A tyrosine near the end of a helix stood out on this target surface: a broad aromatic ring with a polar hydroxyl, among several acidic residues. The target was a nuclear pore complex subunit from Cytophagales, and the binder was an antibody Fv, with a heavy chain (HC) and a light chain (LC). All structures and outcomes described here were computed, not measured.

Target sequence: MYTAKGTESSPEIHLDFQKGLFRISGKSIPENPWEVYQPILDHLAEYQKAPISDTILEIELEFFNTSSSKMLLDIINELEKIHAANKSNVLIKWMYNDEDMMEVGEDFKYLLSVPFELINVS

Starting antibody, HC and LC: VH: QVQLQQSDAELVKPGASVKISCKASGYTFTSYYMHWAKQKPEQGLEWIGYINPEKDKTKYNEKFKGKATLTADKSSSTAYMQLNSLTSEDSAVYFCKRGGRFHWGQGTTLTVSS VL: DIQMTQSPASLSVSVGETVTITCRASENFLIFYAWYQQKQGKSPQLLVYATDYRADGVPSRFSGSGSGTQYSLKINSLQSEDFGSYYCQHVLNMVETFGGGTRLEIK

Predicted complex (target, then binder):
């Protein structure tokens, strides 16, 4: 289990490797997005060696900056590799409460081949 | 293997209308937006607009509002673009493009000539 | 409205040279930048997406980079098949914006 507490500028993070349930939520405008997101990438590098059969990443961000969006795509791409290798059934859940965030989710889905659902949580 | 097959080249008179088709195969048609772009000879690409085939929702570049009308037929997995009140400025190659990394139709050449 | 300024508009270079093509956006956007190559009479072909991800089958001499408002396509050790037109593209909220293009010609 890896967790990070959310702040006004960085998201709350929960990685449950035994359940294959990963969650990133809140706000993401950190000055150094690498410090926020690199631990997730490091844990995924270990997880991908022996993932469980079903993996879900939930993303529920109120807003985020460009550098956070790159790190998010890198994380999703690592999960996409696990899915493409048939090591786990991966699903990305993009949770939104306004139309702007819904359309950003469509932009991500546009670039990816991993299963990707847009979910209205308003 | 995603494929987007566009209708044949058109030669039309000024003032007429034309409807260009884009038949999609190799994916779930309603899961992706369909975009359209214009390219005049030796010029760059201009985005015209999109249609969301699932919700039948459109958005247009302001430059093309009133000129272009985008529609989709879910049952045939085909997107359409109608161009109205044609002038020589509408002579171009028109592309359909699926939302996604690398799926363009082959292009449809439109020539508007008196 | 979002504007993309692509430079240079044209280049005349020799096989084996290294080329950099740049796009500048009018605003700081998300990472959804792509680069396309277009041969005469053909549809554009994707080279790079999401700023720096190389598309399948694209040679490693092509690389994308960038941050903020400035994004680049680099072609190391140009080959004869690399001549043609190059376009950057940005997508924001499903709205597509293309750069003006770069014509890459043999010297």
């Amino acid at each position: 289990m890896y967790t990070a507490k959310g702040t006004e500028s960085s998201p709350e993070i929960h990685l449950d490797f035994q359940k294959g349930l990963f969650r990133i939520s809140g706000k993401s405008i950190p000055e150094n997005p690498w410090e926020v997101y690199q631990p997730i990438l490091d844990h995924l590098a270990e997880y991908q060696k022996a993932p469980i059969s079903d993996t879900i990443l939930e993303i529920e961000l109120e807003f985020f900056n460009t550098s956070s969006s790159k790190m998010l795509l890198d994380i999703i791409n690592e999960l996409e590799k696990i899915h493409a290798a048939n090591k786990s059934n991966v699903l990305i859940k993009w949770m939104y409460n306004d139309e702007d965030m819904m359309e950003v989710g469509e932009d991500f889905k546009y670039l990816l081949s991993v299963p990707f659902e847009l979910i209205n949580v308003s | 293997q995603v494929q987007l097959q566009q209708s044949d080249a058109e030669l039309v008179k000024p003032g007429a209308s034309v409807k260009i088709s884009c038949k999609a195969s190799g994916y779930t048609f309603t899961s992706y937006y369909m975009h359209w772009a214009k390219q005049k000879p030796e010029q760059g690409l201009e985005w015209i607009g999109y249609i969301n085939p699932e919700k039948d929702k459109t958005k247009y570049n302001e430059k093309f509002k009133g000129k272009a009308t985008l529609t989709a037929d879910k049952s045939s997995s085909t997107a359409y673009m109608q161009l109205n009140s044609l002038t020589s400025e509408d002579s171009a190659v028109y592309f359909c493009k699926r939302g996604g990394r690398f799926h363009w139709g082959q292009g449809t050449t439109l020539t508007v000539s008196s | 409205d979002i504007q993309m300024t692509q430079s240079p508009a044209s280049l005349s270079v020799s096989v084996g040279e290294t080329v950099t093509i740049t796009c500048r956006a009018s605003e700081n956007f998300l990472i959804f930048y792509a680069w396309y190559q277009q041969k005469q009479g053909k549809s554009p072909q994707l080279l790079v997406y999401a700023t720096d991800y190389r598309a399948d089958g694209v040679p490693s001499r092509f690389s994308g980079s960038g941050s903020g408002t400035q994004y680049s396509l680099k072609i190391n050790s140009l080959q004869s098949e690399d001549f043609g037109s190059y376009y950057c593209q940005h997508v924001l909220n499903m709205v597509e914006t293309f750069g003006g293009g770069t014509r890459l010609e043999i010297k």

Residues were numbered sequentially along each chain. The tyrosine was target Y110. In the starting model, HC K97 and LC E96 hydrogen-bonded to it, HC G100 met it backbone to backbone, and LC M94 lay against it. Around it, acidic E80, E103, E106, D107 and D74 contrasted with basic K70 and K109. HC R101 formed a salt bridge with E80, and LC D52 formed one with K70. Each mutant below carried one replacement and was compared with the template, the best design up to that point.

### Y to I at LC position 53

LC Y53, in CDR-L2, hydrogen-bonded to target D74 and lay against N77. The replacement put a smaller, wholly aliphatic side chain there. The mutant was predicted to weaken binding, so the starting design remained the template. I53 had no reliably placed contacts in the model. A likely reason is that isoleucine has neither the hydroxyl to bond with D74 nor the aromatic ring to cover N77.

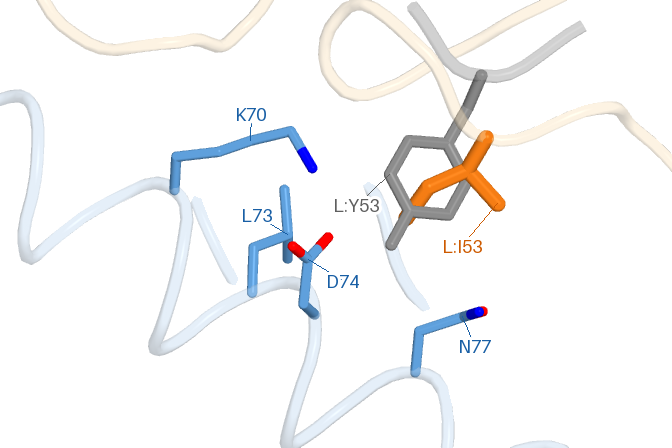
Y to I at LC position 53, with the old side chain in gray, the new one in orange and target residues K70, L73, D74 and N77 in blue. In every panel, a dashed line is a polar contact in that particular model; the description keeps to bonds found in a majority of the models.

### G to E at HC position 99

HC G99, in CDR-H3, made only marginal contact with target Y110. Glutamate brought length and negative charge to a position that had no side chain. The modelled interface improved, and E99 was carried forward. The new residue lay against Y110, although it also sat near E106, a like charge. Elsewhere, the side chain of LC Y53 gained a hydrogen bond to the backbone of D74, and LC Q89 gained one to Y110. The added cover over Y110 probably helped, but the contacts left the role of the charge open.

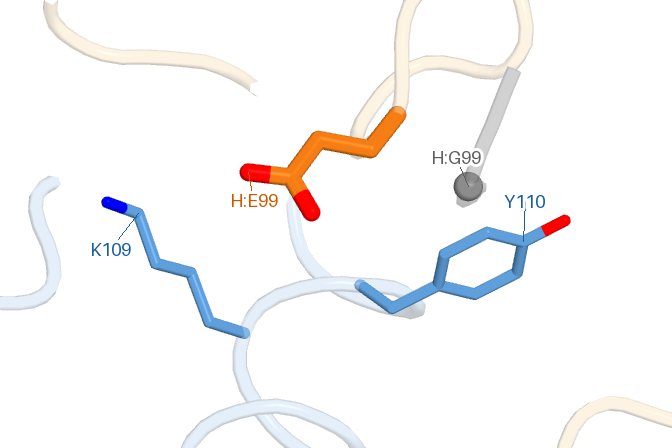
G to E at HC position 99, shown with target residues K109 and Y110.

### M to L at LC position 94

LC M94, in CDR-L3, rested against target E106 and Y110, while its backbone hydrogen-bonded to D107. Leucine kept the hydrophobic character in a branched, more compact form. This mutant was predicted to strengthen binding and became the template. L94 kept all the contacts of M94. Two things disappeared elsewhere: the contact of HC Y33 with E106, and the closeness of HC E99 to that same acid. Relief of the like-charge approach may have contributed, though the contacts did not settle the matter.

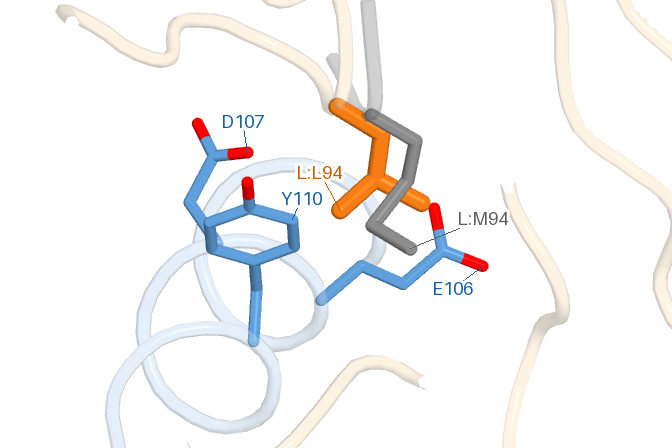
M to L at LC position 94, shown with target residues E106, D107 and Y110.

### E to D at LC position 96

LC E96, in CDR-L3, both hydrogen-bonded to target Y110 and lay against it. Aspartate offered the same acidic group on a shorter side chain. The modelled interface deteriorated, and E96 stayed in the template. D96 still formed the hydrogen bond but no longer covered the tyrosine. The shorter side chain probably cost contact with Y110 that the hydrogen bond alone did not replace.

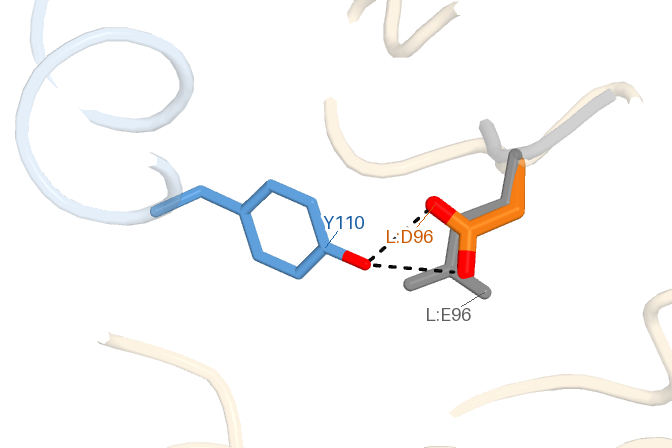
E to D at LC position 96, shown with target residue Y110.

### D to G at HC position 56

HC D56, in CDR-H2, had no lasting contact with the target. Its replacement by glycine removed both the side chain and its negative charge. Predicted binding was essentially unchanged, and the template kept D56. G56 made no lasting contact either. The likely explanation is simply that the position lay outside the working interface.

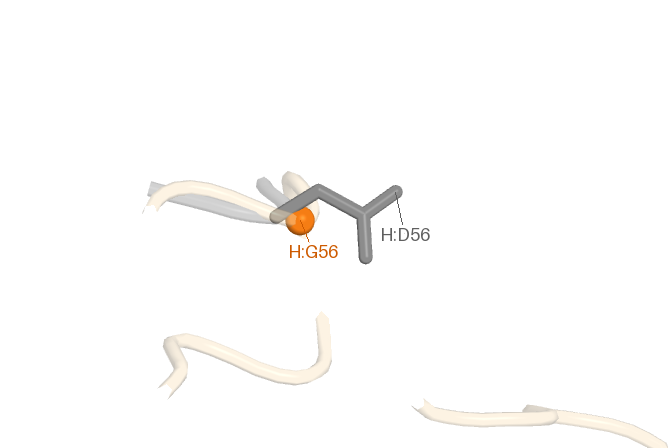
D to G at HC position 56, where no target residue is close enough to be drawn.

### S to W at HC position 31

HC S31, in CDR-H1, reached the target through its backbone, which hydrogen-bonded to K109. Tryptophan replaced a small polar side chain with a very large aromatic one. The mutant came out level with the template, which was left as it was. W31 kept the backbone hydrogen bond, and its bulky side chain added no listed contact of its own. A salt bridge did appear between HC E99 and target K109, but with no overall gain. Since the backbone made the contact, the identity of the side chain probably mattered little.

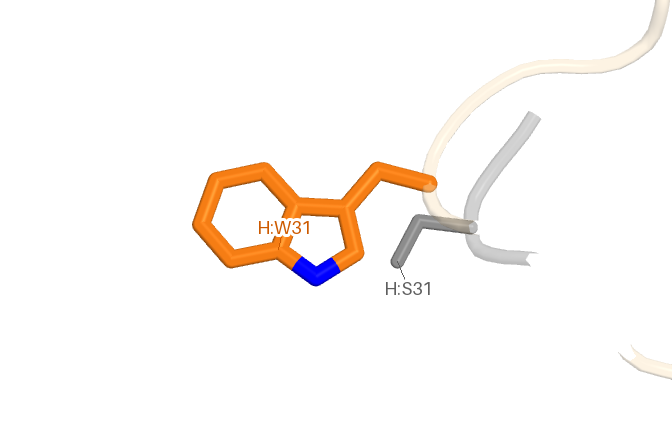
S to W at HC position 31, where no target residue is close enough to be drawn.

### L to D at LC position 30

LC L30, in CDR-L1, made only slight contact with target T66 and S69 in the current template. Aspartate exchanged its greasy side chain for a shorter, charged one. The modelled interface improved, and D30 joined the template. The new residue lay against T66 and hydrogen-bonded to S69. A polar side chain probably suited these two hydroxyl-bearing residues better than leucine did.

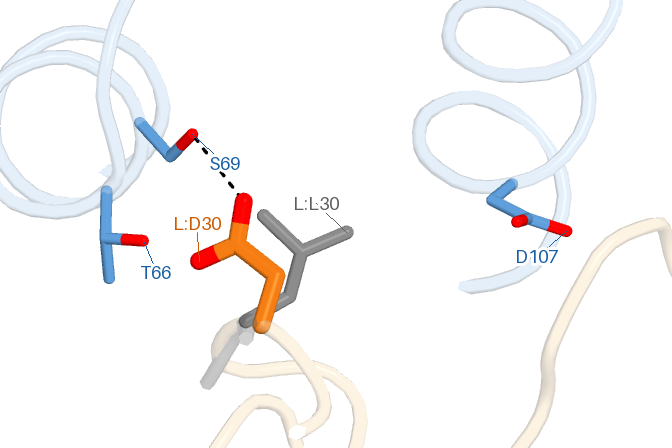
L to D at LC position 30, shown with target residues T66, S69 and D107.

### S to A at HC position 31

The template still had HC S31, joined to target K109 by a backbone hydrogen bond. Alanine removed the serine hydroxyl while leaving a small side chain. Predicted binding did not shift appreciably, and S31 was retained. A31 made the same backbone hydrogen bond. The serine hydroxyl was therefore probably not contributing much, in keeping with a contact made by the backbone.

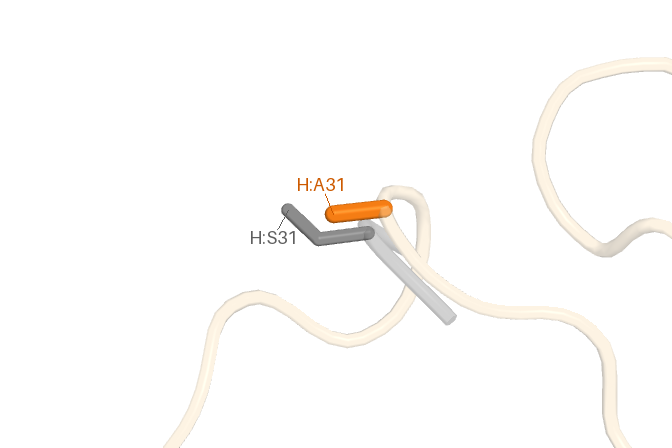
S to A at HC position 31, where no target residue is close enough to be drawn.

### L to Y at LC position 94

LC L94 rested against target E106 and Y110, with its backbone hydrogen-bonded to D107. Tyrosine brought a larger, aromatic side chain ending in a hydroxyl. The mutant was predicted to weaken binding severely, and L94 was kept. Y94 touched only E106; its contact with Y110 and its backbone hydrogen bond to D107 were both gone. LC Y53 also lost its hydrogen bond to the backbone of D74. The extra bulk was probably hard to fit without disturbing these neighbouring contacts.

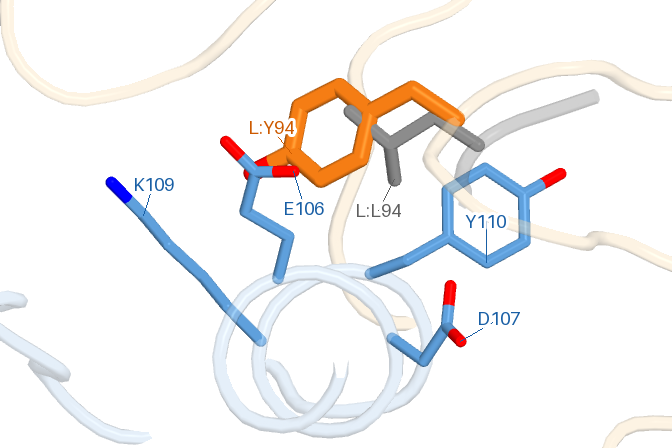
L to Y at LC position 94, shown with target residues E106, D107, K109 and Y110.

### E to G at HC position 99

HC E99 lay against target Y110. Glycine took the side chain away again, now in a template that also carried LC L94 and D30. The modelled interface deteriorated sharply, and E99 stayed. G99 hardly met Y110. HC Y33 regained contact with E106, but LC Y53 lost its contact with L73, LC Q89 its hydrogen bond to Y110, and LC E96 its cover of Y110. Losing the glutamate side chain probably left Y110 less well held.

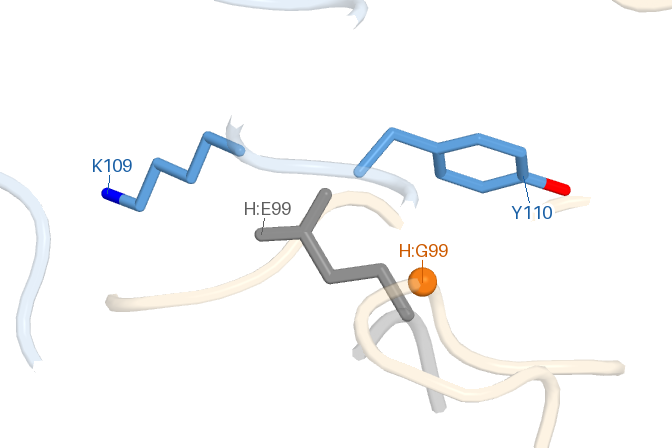
E to G at HC position 99, shown with target residues K109 and Y110.

### Y to H at HC position 33

HC Y33, in CDR-H1, hydrogen-bonded to target E106. Histidine was smaller, still aromatic, and without the phenolic hydroxyl. The mutant was predicted to strengthen binding, and H33 entered the template. Yet H33 only grazed E106, and the earlier hydrogen bond was gone. The listed contacts did not explain this gain.

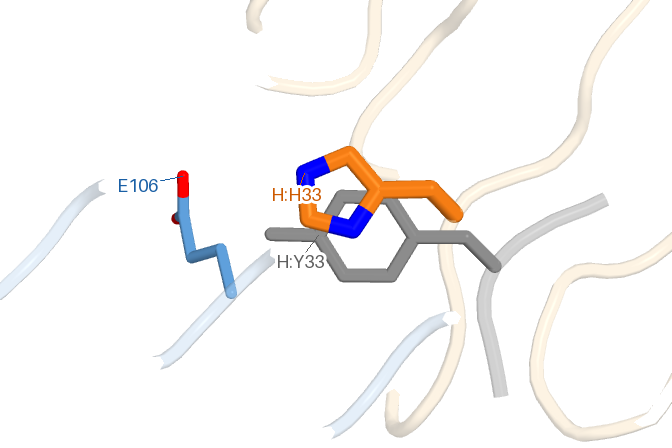
Y to H at HC position 33, shown with target residue E106.

### F to P at HC position 102

HC F102, in CDR-H3, lay against target Y110 and L111. Proline substituted a compact ring for the large aromatic side chain. The modelled interface deteriorated, and F102 was retained. P102 made no lasting contact with the target. LC N93 gained a hydrogen bond to E103, while LC Y53 lost the one to the backbone of D74. Loss of the broad hydrophobic surface facing Y110 and L111 was the probable cause.

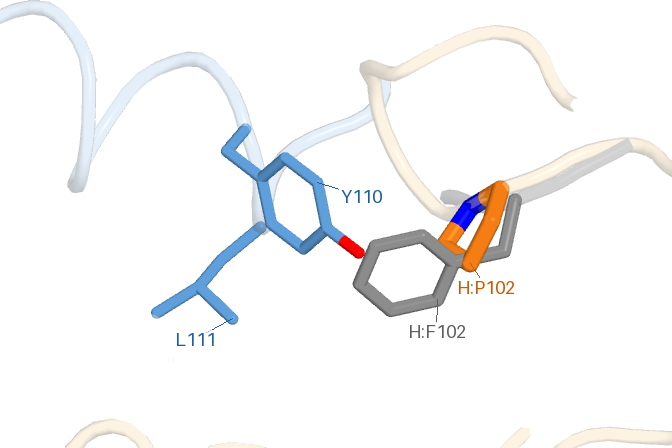
F to P at HC position 102, shown with target residues Y110 and L111.

### L to F at LC position 94

LC L94 still rested against target E106 and Y110 and held D107 through its backbone. Phenylalanine was larger and aromatic but, unlike tyrosine, had no hydroxyl. Predicted binding weakened greatly, and the template kept L94. F94 preserved all three contacts, and LC I31 gained one with S69. However, HC F102 lost contact with L111, LC Y53 its hydrogen bond to the backbone of D74, and LC Q89 its hydrogen bond to Y110. The larger ring may have displaced the surrounding contacts.

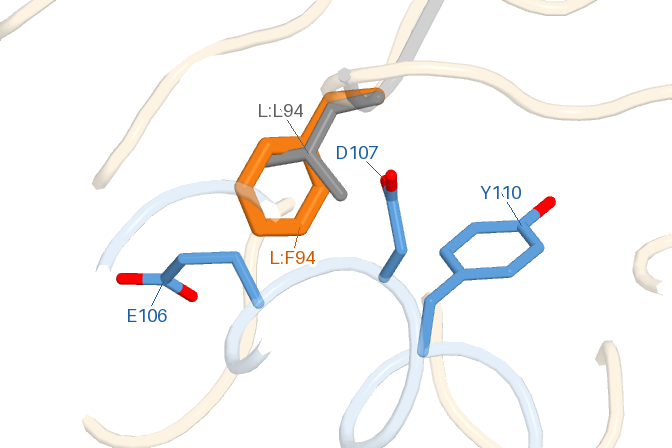
L to F at LC position 94, shown with target residues E106, D107 and Y110.

### E to V at HC position 99

HC E99 again lay against target Y110. Valine offered a hydrophobic side chain, shorter and without charge. The mutant was predicted to bind far more weakly, and E99 remained. V99 still lay against Y110, so touching the tyrosine was not enough. The missing length or negative charge may have mattered, but the contacts could not separate the two.

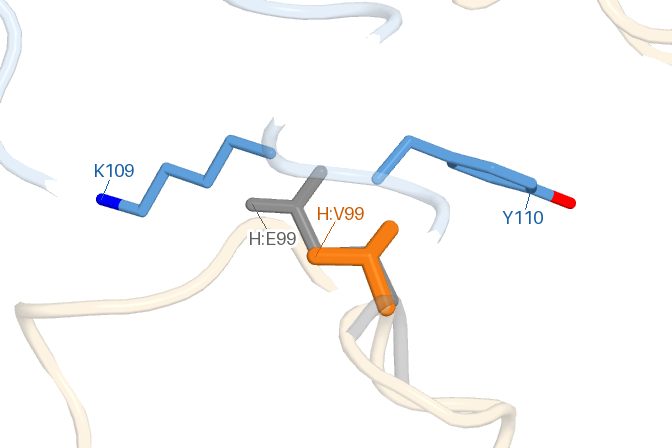
E to V at HC position 99, shown with target residues K109 and Y110.

### The final design

The best design carried HC Y33H and G99E with LC L30D and M94L. Its modelled interface was confident, and it was predicted to bind far more strongly than the starting antibody.

Final antibody, HC and LC: VH: QVQLQQSDAELVKPGASVKISCKASGYTFTSYHMHWAKQKPEQGLEWIGYINPEKDKTKYNEKFKGKATLTADKSSSTAYMQLNSLTSEDSAVYFCKREGRFHWGQGTTLTVSS VL: DIQMTQSPASLSVSVGETVTITCRASENFDIFYAWYQQKQGKSPQLLVYATDYRADGVPSRFSGSGSGTQYSLKINSLQSEDFGSYYCQHVLNLVETFGGGTRLEIK

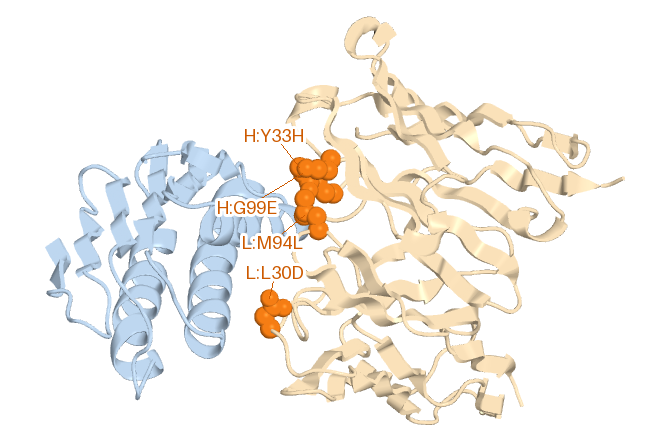
The whole final complex, with the target in pale blue, the binder in pale orange and the side chains that differ from the start as orange spheres.

### What this target wants from a binder

The predictions favor a binder that surrounds Y110 with both chains. At HC 99 they favor glutamate; glycine and valine both fell well short, so neither an absent side chain nor simple hydrophobic contact served. HC 102 calls for a broad aromatic residue such as phenylalanine, against Y110 and L111, rather than proline. LC 96 favors glutamate, long enough to cover Y110 as well as bond to it.

LC 94 wants a compact hydrophobic side chain: leucine was favored over methionine, and the large rings of tyrosine and phenylalanine are best avoided. At LC 53, tyrosine is preferred to isoleucine for its contacts with D74 and N77. At LC 30, aspartate suits T66 and S69 better than leucine. Histidine is favored over tyrosine at HC 33, for reasons the contacts leave unclear.

HC 31 tolerated serine, alanine and tryptophan alike, and HC 56 accepted glycine, so changes there promise little. The salt bridges from HC R101 to E80 and from LC D52 to K70 persisted in the final model; with neither residue varied, their importance is plausible but untested.